Editing an antibody Fv against a biotin carboxylase domain

We started with an antibody Fv set against a biotin carboxylase N-terminal domain-containing protein from Bacillota.

The target: MIHKLFVANRGEIALRILRTCREMGITCVIGYSKADKESLPVLLADEAVCIGDSLASDSYLNAGSIIQAACLCGCDAIHPGFGFLSENAEFARMVEACGLVFVGPRWQV

The starting design: VH: EVQLVESGAEVKKPGSSVKVSCKASGGTFSTLFLTWVRQAPGQGLEWVGGFFPFFKNANYAQKFQGRVTITADESTSTAYMELTSLTSEDTAVYYCARLARPASYDEQPWGQGTLVTVSS VL: DIQLTQSPSSLSASVGDRVTITCQASQDIIIRFNWYQQKPGKAPNLLIYDISRLLTGVPSRFRGSGSGTDFTFTISSLQPEDIATYYCQQIGLNSLTFGQGTRLEIK

Predicted starting complex, target first:
Amino acid sequence: MIHKLFVANRGEIALRILRTCREMGITCVIGYSKADKESLPVLLADEAVCIGDSLASDSYLNAGSIIQAACLCGCDAIHPGFGFLSENAEFARMVEACGLVFVGPRWQV
Amino acid sequence: EVQLVESGAEVKKPGSSVKVSCKASGGTFSTLFLTWVRQAPGQGLEWVGGFFPFFKNANYAQKFQGRVTITADESTSTAYMELTSLTSEDTAVYYCARLARPASYDEQPWGQGTLVTVSS
Amino acid sequence: DIQLTQSPSSLSASVGDRVTITCQASQDIIIRFNWYQQKPGKAPNLLIYDISRLLTGVPSRFRGSGSGTDFTFTISSLQPEDIATYYCQQIGLNSLTFGQGTRLEIK
């Protein structure tokens, strides 16, 4: 059972995941780059944490920062949304090795 | 429950090195963030550095860059903090702590502390 | 490194007084924020975690609040056993930082 979900995405993708979490009673943590600090998902989230600088390579594509932030925030799972690390098998394996659930794109359907 | 046991007190001469150990029990060592904090007599708490065993990656406070090395041995669930080029200003109690994710608890267990005395 | 600035560095108050300690972070990319109590001659003890949550067994007179870069620790009615030094702490991706400490004394 997932109680707290870390979202490593932005914009509309992050908003859809946040909505689904609220419908399911799951606490949602939005991971964001510095450029997205004032974005709507961050403003509406239960919790939000900066995972890096504005470039995707420093944030949404930084596997180490995402996993470390999720662990430190006490999350059970990571949802990468679509794009970025969502189809990265090595990232999924790293997430699971840390004892976290990797939530694939189909979870939203 | 996570428990941390540190090595015993040490007396060191200026210019030498000290290596403090921190043995963890009651948790999954590879998924935890270990940190070292010191406190000189009459002073505040000072972060030295930390280690995230999964990534085998250490981060150090700027003050200690170049003098401190933090390592871990997963087979014994033990972390080590080595501080080199000791001066009398390094006299302090050195604590290790783990950032665990306890189920319904928000524990941050601390070791008992290791007194390191640097005297000429 | 994120710097934490506590205010005041020391204070003196009477039993029953409301005590307020503030902590300001140099940046707002803090993942976790805690308050510690340290009594003379003892190791620090966690008191409040994740800004406002009391550790089990901590009296309800202790309270934490804040967001962004500004955090507040309050004792609603000071008791004699609250003599201690109080530290704020942040945990970030690459650092763990303490404030300078606030020494609390009873008048």
């Amino acid at each position: 059972m997932i109680h707290k979900l870390f979202v490593a995405n932005r914009g509309e993708i992050a908003l859809r995941i946040l909505r689904t979490c609220r419908e399911m009673g799951i606490t949602c943590v939005i991971g964001y780059s510095k450029a997205d600090k004032e974005s709507l998902p961050v403003l509406l989230a239960d919790e939000a944490v900066c995972i890096g600088d504005s470039l995707a390579s420093d944030s949404y594509l930084n596997a180490g920062s995402i996993i470390q932030a999720a662990c430190l925030c006490g999350c059970d799972a990571i949802h990468p949304g679509f794009g970025f690390l969502s189809e990265n098998a090595e990232f999924a394996r790293m997430v699971e090795a840390c004892g976290l659930v990797f939530v694939g794109p189909r979870w939203q359907v | 429950e996570v428990q941390l046991v540190e090595s015993g007190a040490e007396v060191k001469k200026p210019g030498s090195s000290v290596k403090v150990s921190c043995k963890a029990s009651g948790g999954t060592f590879s998924t935890l963030f270990l940190t070292w904090v010191r406190q000189a007599p009459g002073q505040g708490l000072e972060w030295v550095g930390g280690f995230f065993p999964f990534f085998k990656n250490a981060n150090y406070a700027q003050k200690f860059q170049g003098r401190v090395t933090i390592t871990a041995d997963e087979s014994t669930s033990t972390a080590y903090m080595e501080l080199t080029s000791l001066t009398s200003e390094d006299t302090a109690v050195y604590y290790c702590a783990r950032l665990a994710r306890p189920a319904s608890y928000d524990e941050q267990p601390w070791g008992q502390g290791t007194l390191v005395t640097v005297s000429s | 490194d994120i710097q934490l600035t506590q205010s005041p560095s020391s204070l003196s108050a009477s039993v029953g007084d409301r005590v307020t300690i503030t902590c300001q972070a140099s940046q707002d990319i803090i993942i976790r924020f805690n308050w510690y109590q340290q009594k003379p001659g003892k190791a620090p003890n966690l008191l409040i975690y994740d800004i406002s949550r009391l550790l089990t067994g901590v009296p309800s007179r202790f309270r934490g609040s804040g967001s962004g870069t500004d955090f507040t620790f309050t004792i609603s009615s000071l008791q004699p056993e609250d003599i201690a030094t109080y530290y704020c702490q942040q945990i970030g991706l690459n650092s763990l930082t303490f404030g300078q400490g606030t020494r609390l004394e009873i008048k």

Every structure and every effect on binding here was computed, and none was measured. Residues are numbered sequentially along each chain.

The Fv sat across two target helices. From CDR-H2, heavy F52, F54 and F55 covered target G64, I67 and Q68 on one helix and M94, A97 and C98 on the other. Light I31, R32 and I91 gathered around target L72, light L93 lay against Q68 and A69, and light D28 formed a salt bridge with target K37.

1. The first mutant combined heavy F54→Y, at a ring resting on target M94, A97 and C98, with light I31→L, which touched target V49, A69 and L72. With both installed, the binder was predicted to prove far superior, and we kept them. Heavy Y54 held the same patch, while light L31 traded target A69 for C73. The pose shifted: heavy S30 hydrogen-bonded to the target A97 backbone, heavy F52 reached C71 and heavy F55 reached C98, although the light D28 salt bridge and a light R32 hydrogen bond went. Closer seating on the helices may explain the gain, but neither edit can claim it alone.

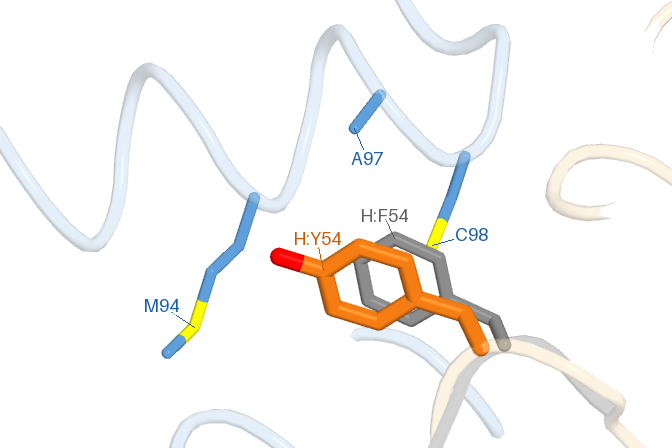
Heavy F54→Y by target M94, A97 and C98, with the old side chain gray, the new one orange and target residues blue. Here and below, any dashes link polar atoms that lie close in one sampled model; some don't hold up in repeat predictions, and the text doesn't count them.

2. Next came heavy S30→W, at that new bond to target A97, and light L93→E, which lay on target V49 and A69. In the model, the binder appeared to bind less tightly than the best design so far. Both new residues only grazed the target. The lost hydrogen bond, or a charge placed on a nonpolar patch, could account for it.

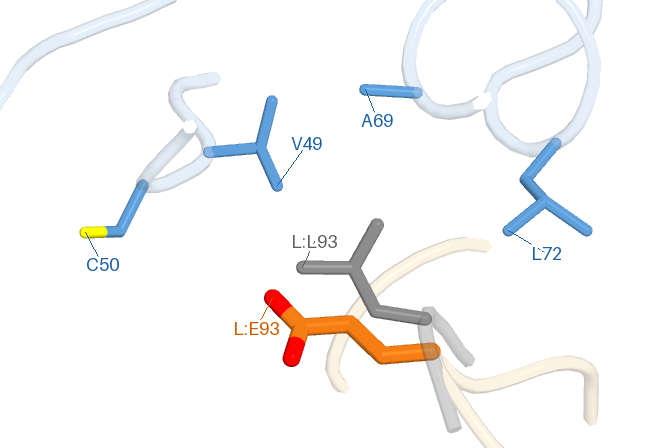
Light L93→E with target V49, C50, A69 and L72.

3. Heavy Y105→L changed a CDR-H3 residue with no lasting target contact. Its computed effect on binding was favorable, and we carried it forward. The leucine made no steady contact either, so the contacts leave this gain unexplained.

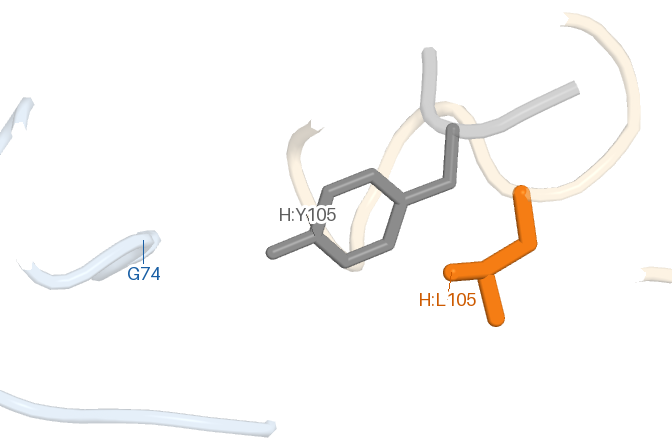
Heavy Y105→L with target G74.

4. This mutant carried heavy F52→L, F55→H and N57→D, plus light L31→Q. All three heavy residues touched target Q68, with the rings also covering C71, L72, I67 and M94; light L31 met target V49, L72 and C73. The binder was predicted to stick far worse than the best design so far. No reliable pose emerged, plausibly because so much nonpolar surface shrank or turned polar.

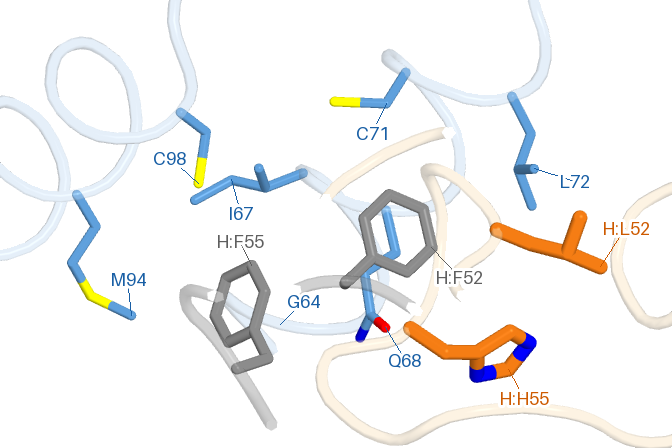
Heavy F55→H and F52→L, overlaid on the earlier pose, with target G64, I67, Q68, C71, L72, M94 and C98.

5. Heavy F33→H altered a ring on target L72, and heavy N57→T a residue that packed and hydrogen-bonded against target Q68. When these entered the best design so far, predicted binding declined sharply. The histidine still touched L72 and the threonine kept the bond, though not the packing. Heavy L99 lost target L72 and light L31 lost V49, suggesting a loosened hydrophobic cluster.

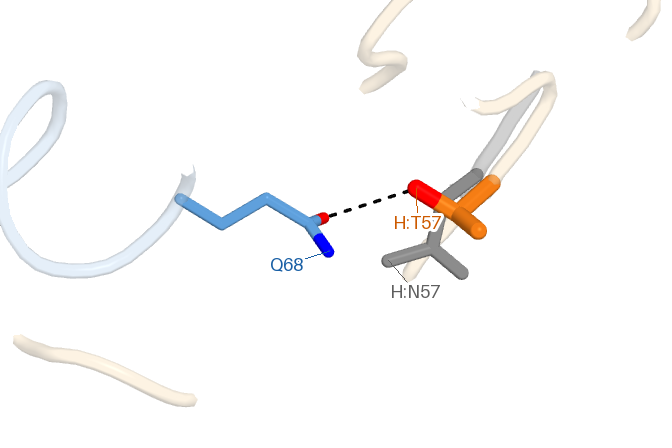
Heavy N57→T with target Q68.

6. Heavy F52→V replaced the ring on target Q68, C71 and L72. It came with light R32→K, where the arginine lay on target C73 and G74, near the like-charged K4. Modelled binding under these edits was badly impaired, with no dependable pose. Valine probably could not span what the ring had, though the lysine may share responsibility.

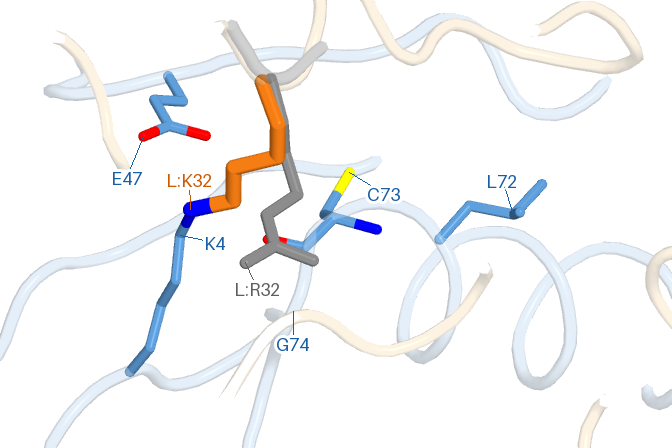
Light R32→K, overlaid on the earlier pose, with target K4, E47, L72, C73 and G74.

7. We then had heavy S30→D, at the bond to the target A97 backbone, and heavy P102→L, which rested on target G74. With these installed, the binder was expected to prove far inferior. The model could not place it confidently. Aspartate might repel a backbone carbonyl, and losing proline might relax CDR-H3.

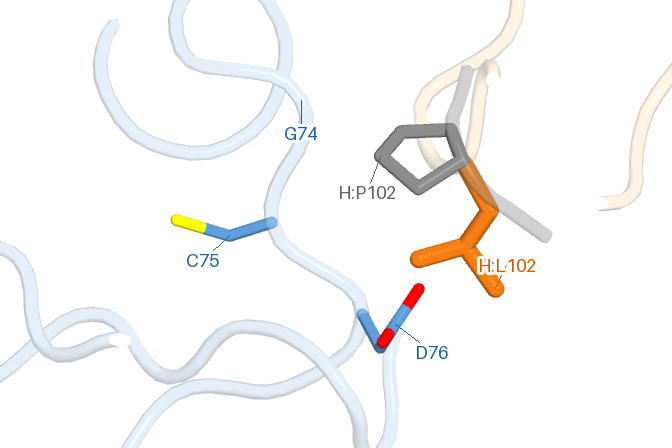
Heavy P102→L, overlaid on the earlier pose, with target G74, C75 and D76.

8. Heavy S30→N and P102→E revisited those two contacts. Joining them were heavy Y54→F, on target M94, A97 and C98, and light G92→R, which grazed target L72. The binder appeared, by prediction, to bind far less tightly, and its pose was uncertain. Phenylalanine had fitted this position at the start, so the two new charges seem likelier causes.

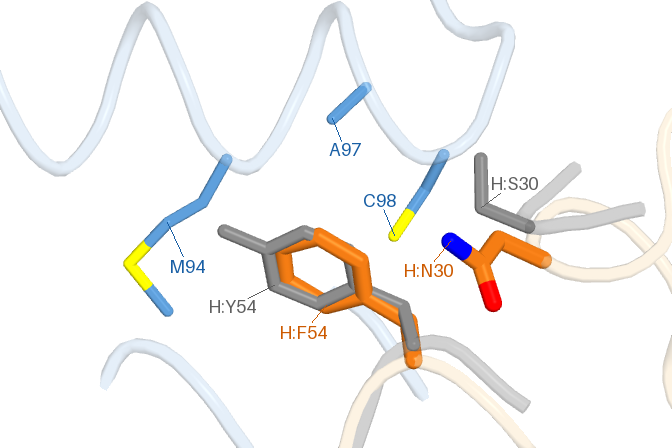
Heavy Y54→F and S30→N with target M94, A97 and C98.

9. Here the edits were heavy Y54→H, on that same patch; heavy L99→F and light I91→L, on and beside target L72; and heavy R101→F, which hydrogen-bonded to the target G99 backbone. Their computed effect was strongly detrimental, leaving no trustworthy pose. Two added rings may have crowded CDR-H3, and phenylalanine could not supply the arginine's bond.

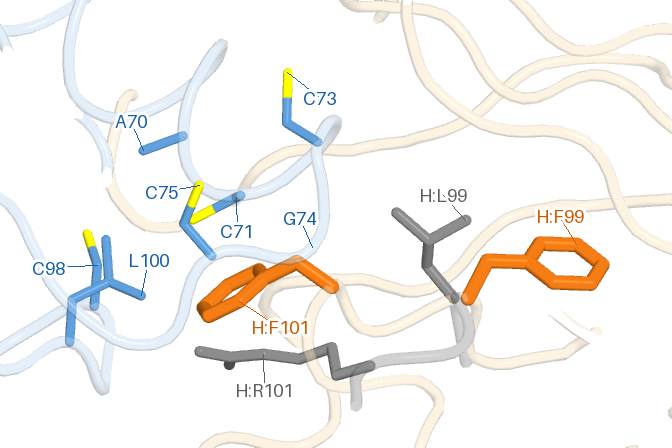
Heavy R101→F and L99→F, overlaid on the earlier pose, with target A70, C71, C73, G74, C75, C98 and L100.

10. Heavy T31→S changed a contact with target C98 and G99, and heavy N57→T the partner of target Q68. Heavy P53→V and light N94→D fell at positions without steady contact. This binder was predicted to stick better than the best design so far, and all four edits stayed. Heavy S31 touched only target C98, heavy T57 kept the Q68 bond, and heavy S30 lost its bond to A97. With nothing gained, the contacts do not explain the improvement. Threonine's acceptability here does cast suspicion on heavy F33→H in mutant 5.

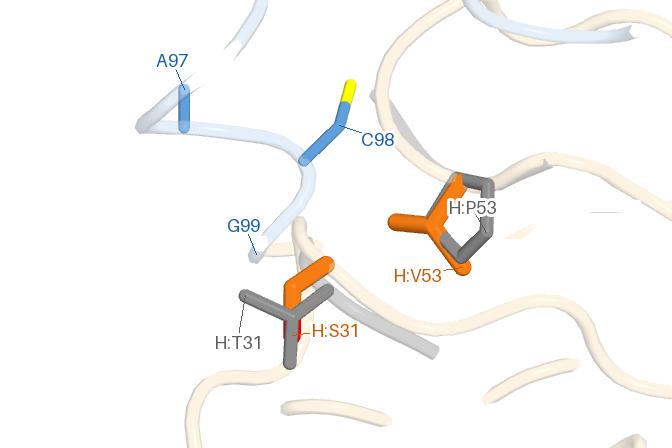
Heavy T31→S and P53→V with target A97, C98 and G99.

11. Heavy R101→Q, at the bond to target G99, was paired with light G92→P, at the edge of target L72. When they were introduced, predicted binding fell steeply. The glutamine bonded to the target C71 backbone instead, and heavy P102 reached target D76, but heavy L99 and light L31 both came off L72. The new contacts apparently did not repay that loss.

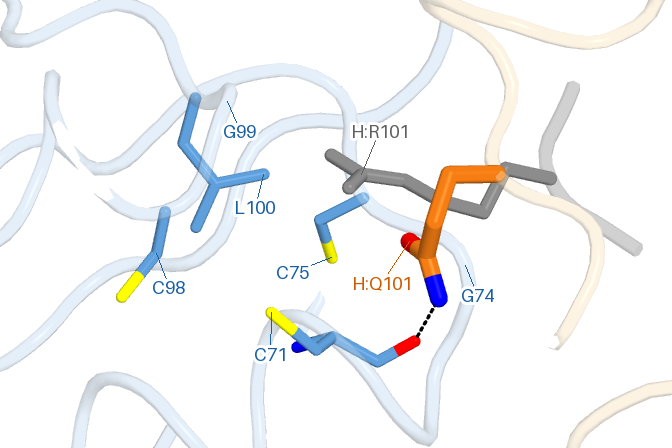
Heavy R101→Q with target C71, G74, C75, C98, G99 and L100.

12. Heavy S31→R and Y54→P changed two residues touching target C98. Alongside came heavy R101→K, at the G99 bond, and light L31→Q, on target V49, L72 and C73. Computed binding was severely impaired. In a shifted pose, heavy R31 bonded to target G99, light Q31 bonded to C50, and light R32 formed a salt bridge with E47. But the proline reached only target C98, heavy F52 left L72, and heavy T57 lost Q68. Polar gains seemed a poor exchange for the central contacts.

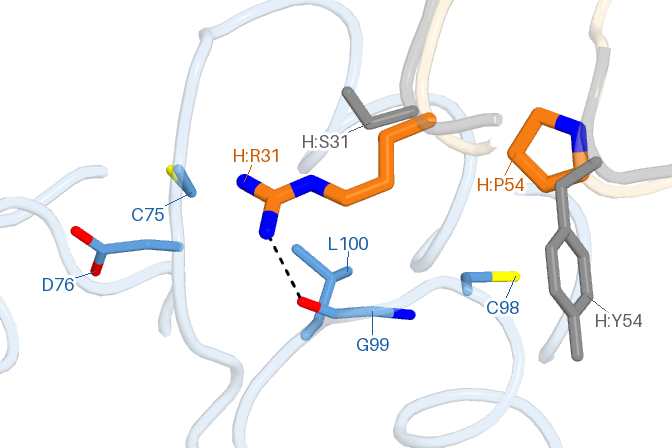
Heavy S31→R and Y54→P, with the old binder overlaid on the new pose, by target C75, D76, C98, G99 and L100.

13. This mutant joined heavy S31→A, on target C98, to heavy F55→L, whose ring spanned both helices. It also carried light L31→I and R32→L, which both touched target C73. With these installed, the binder was predicted to prove much inferior. The pose moved, heavy L55 kept only target G64, and both light residues touched only L72. Heavy F52 slid off target C71 and L72, and the Q68 bond disappeared. Being hydrophobic was apparently not enough without the ring's breadth.

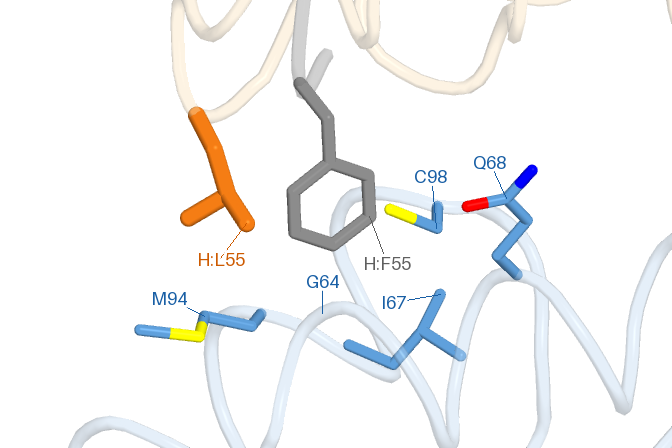
Heavy F55→L with target G64, I67, Q68, M94 and C98.

14. Heavy S31→L, heavy F55→S and light R32→Y returned to three of those sites, while heavy R101→L replaced the partner of target G99. The modelled binder appeared to bind much less tightly and found no convincing pose. Serine probably left the patch between the helices bare, and leucine could not bond to G99.

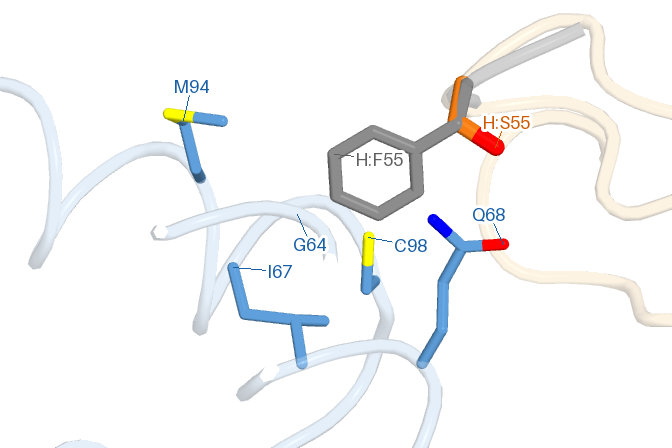
Heavy F55→S, overlaid on the earlier pose, with target G64, I67, Q68, M94 and C98.

15. Three tyrosines arrived together: heavy S30→Y, beside target A97; heavy F33→Y, on target L72; and light L93→Y, on target V49 and A69. With them came light G92→N, which brushed target L72. The predicted effect was markedly detrimental. Yet those contacts survived, and light Y93 added a bond to the target C50 backbone. Target K4 formed a salt bridge with light D50 but also neared light R32. The contacts offer no clear explanation for so large a drop.

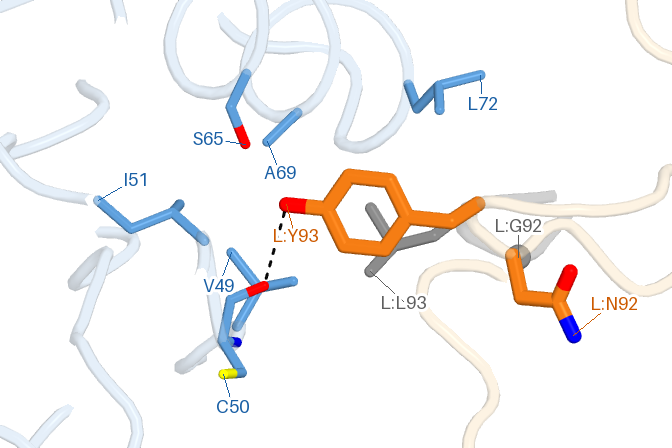
Light L93→Y and G92→N with target V49, C50, I51, S65, A69 and L72.

16. Heavy F33→A removed the ring on target L72, and heavy S104→N changed a residue without steady contact. The binder was expected to stick worse than the best design so far. Neither new residue held the target, so the lost cover on L72 is the likelier reason.

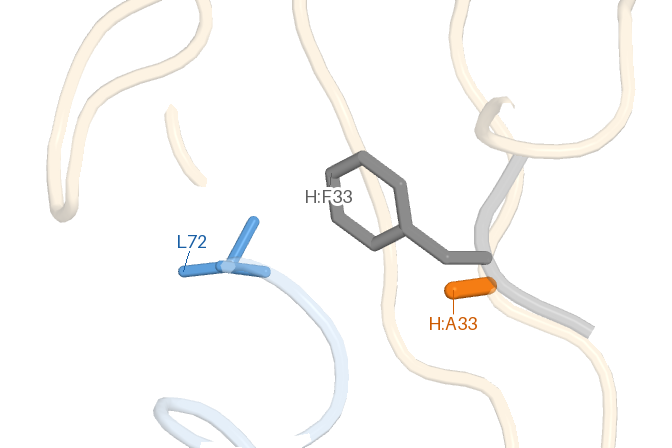
Heavy F33→A with target L72.

17. Heavy A100→F, which had no steady contact, came with light G92→S, which skimmed target L72. When they were introduced, predicted binding held about steady, and we did not keep them. Contacts at both positions were unchanged, suggesting room for these side chains but little for them to grip.

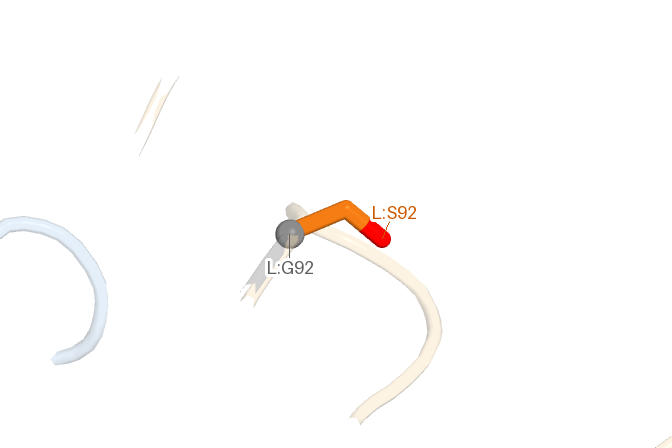
Light G92→S, with no target residue near enough to draw.

The best design overall was mutant 10, with a confidently modelled interface and predicted binding far better than the start. It carried heavy T31→S, P53→V, F54→Y, N57→T and Y105→L, with light I31→L and N94→D.

Its sequence: VH: EVQLVESGAEVKKPGSSVKVSCKASGGTFSSLFLTWVRQAPGQGLEWVGGFFVYFKTANYAQKFQGRVTITADESTSTAYMELTSLTSEDTAVYYCARLARPASLDEQPWGQGTLVTVSS VL: DIQLTQSPSSLSASVGDRVTITCQASQDIILRFNWYQQKPGKAPNLLIYDISRLLTGVPSRFRGSGSGTDFTFTISSLQPEDIATYYCQQIGLDSLTFGQGTRLEIK

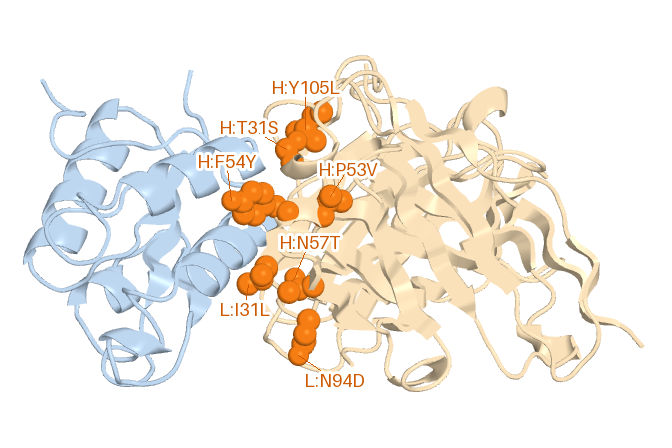
The final complex, with the target pale blue, the binder pale orange and side chains that differ from the start as orange spheres.

So what did this target want? The predictions favored broad aromatic cover across its two helices: heavy F52 on target Q68, C71 and L72, heavy Y54 on M94, A97 and C98, and heavy F55 bridging both. They favored a nonpolar collar around target L72, made of heavy F33 and L99 with light L31 and I91, and leucine at light 93 over target V49 and A69. At the rim, they favored hydrogen bonds from heavy T57 to target Q68 and heavy R101 to the G99 backbone, with heavy P102 and light R32 against target G74 and small residues at heavy 30 and 31.

The predictions disfavored shrinking the rings, putting polar or charged groups on the nonpolar patches, and trading packing on target L72 for new hydrogen bonds. Most of these preferences were inferred from edits made together. The only isolated gain, heavy Y105→L, suggested that residues outside the contact surface also deserve attention.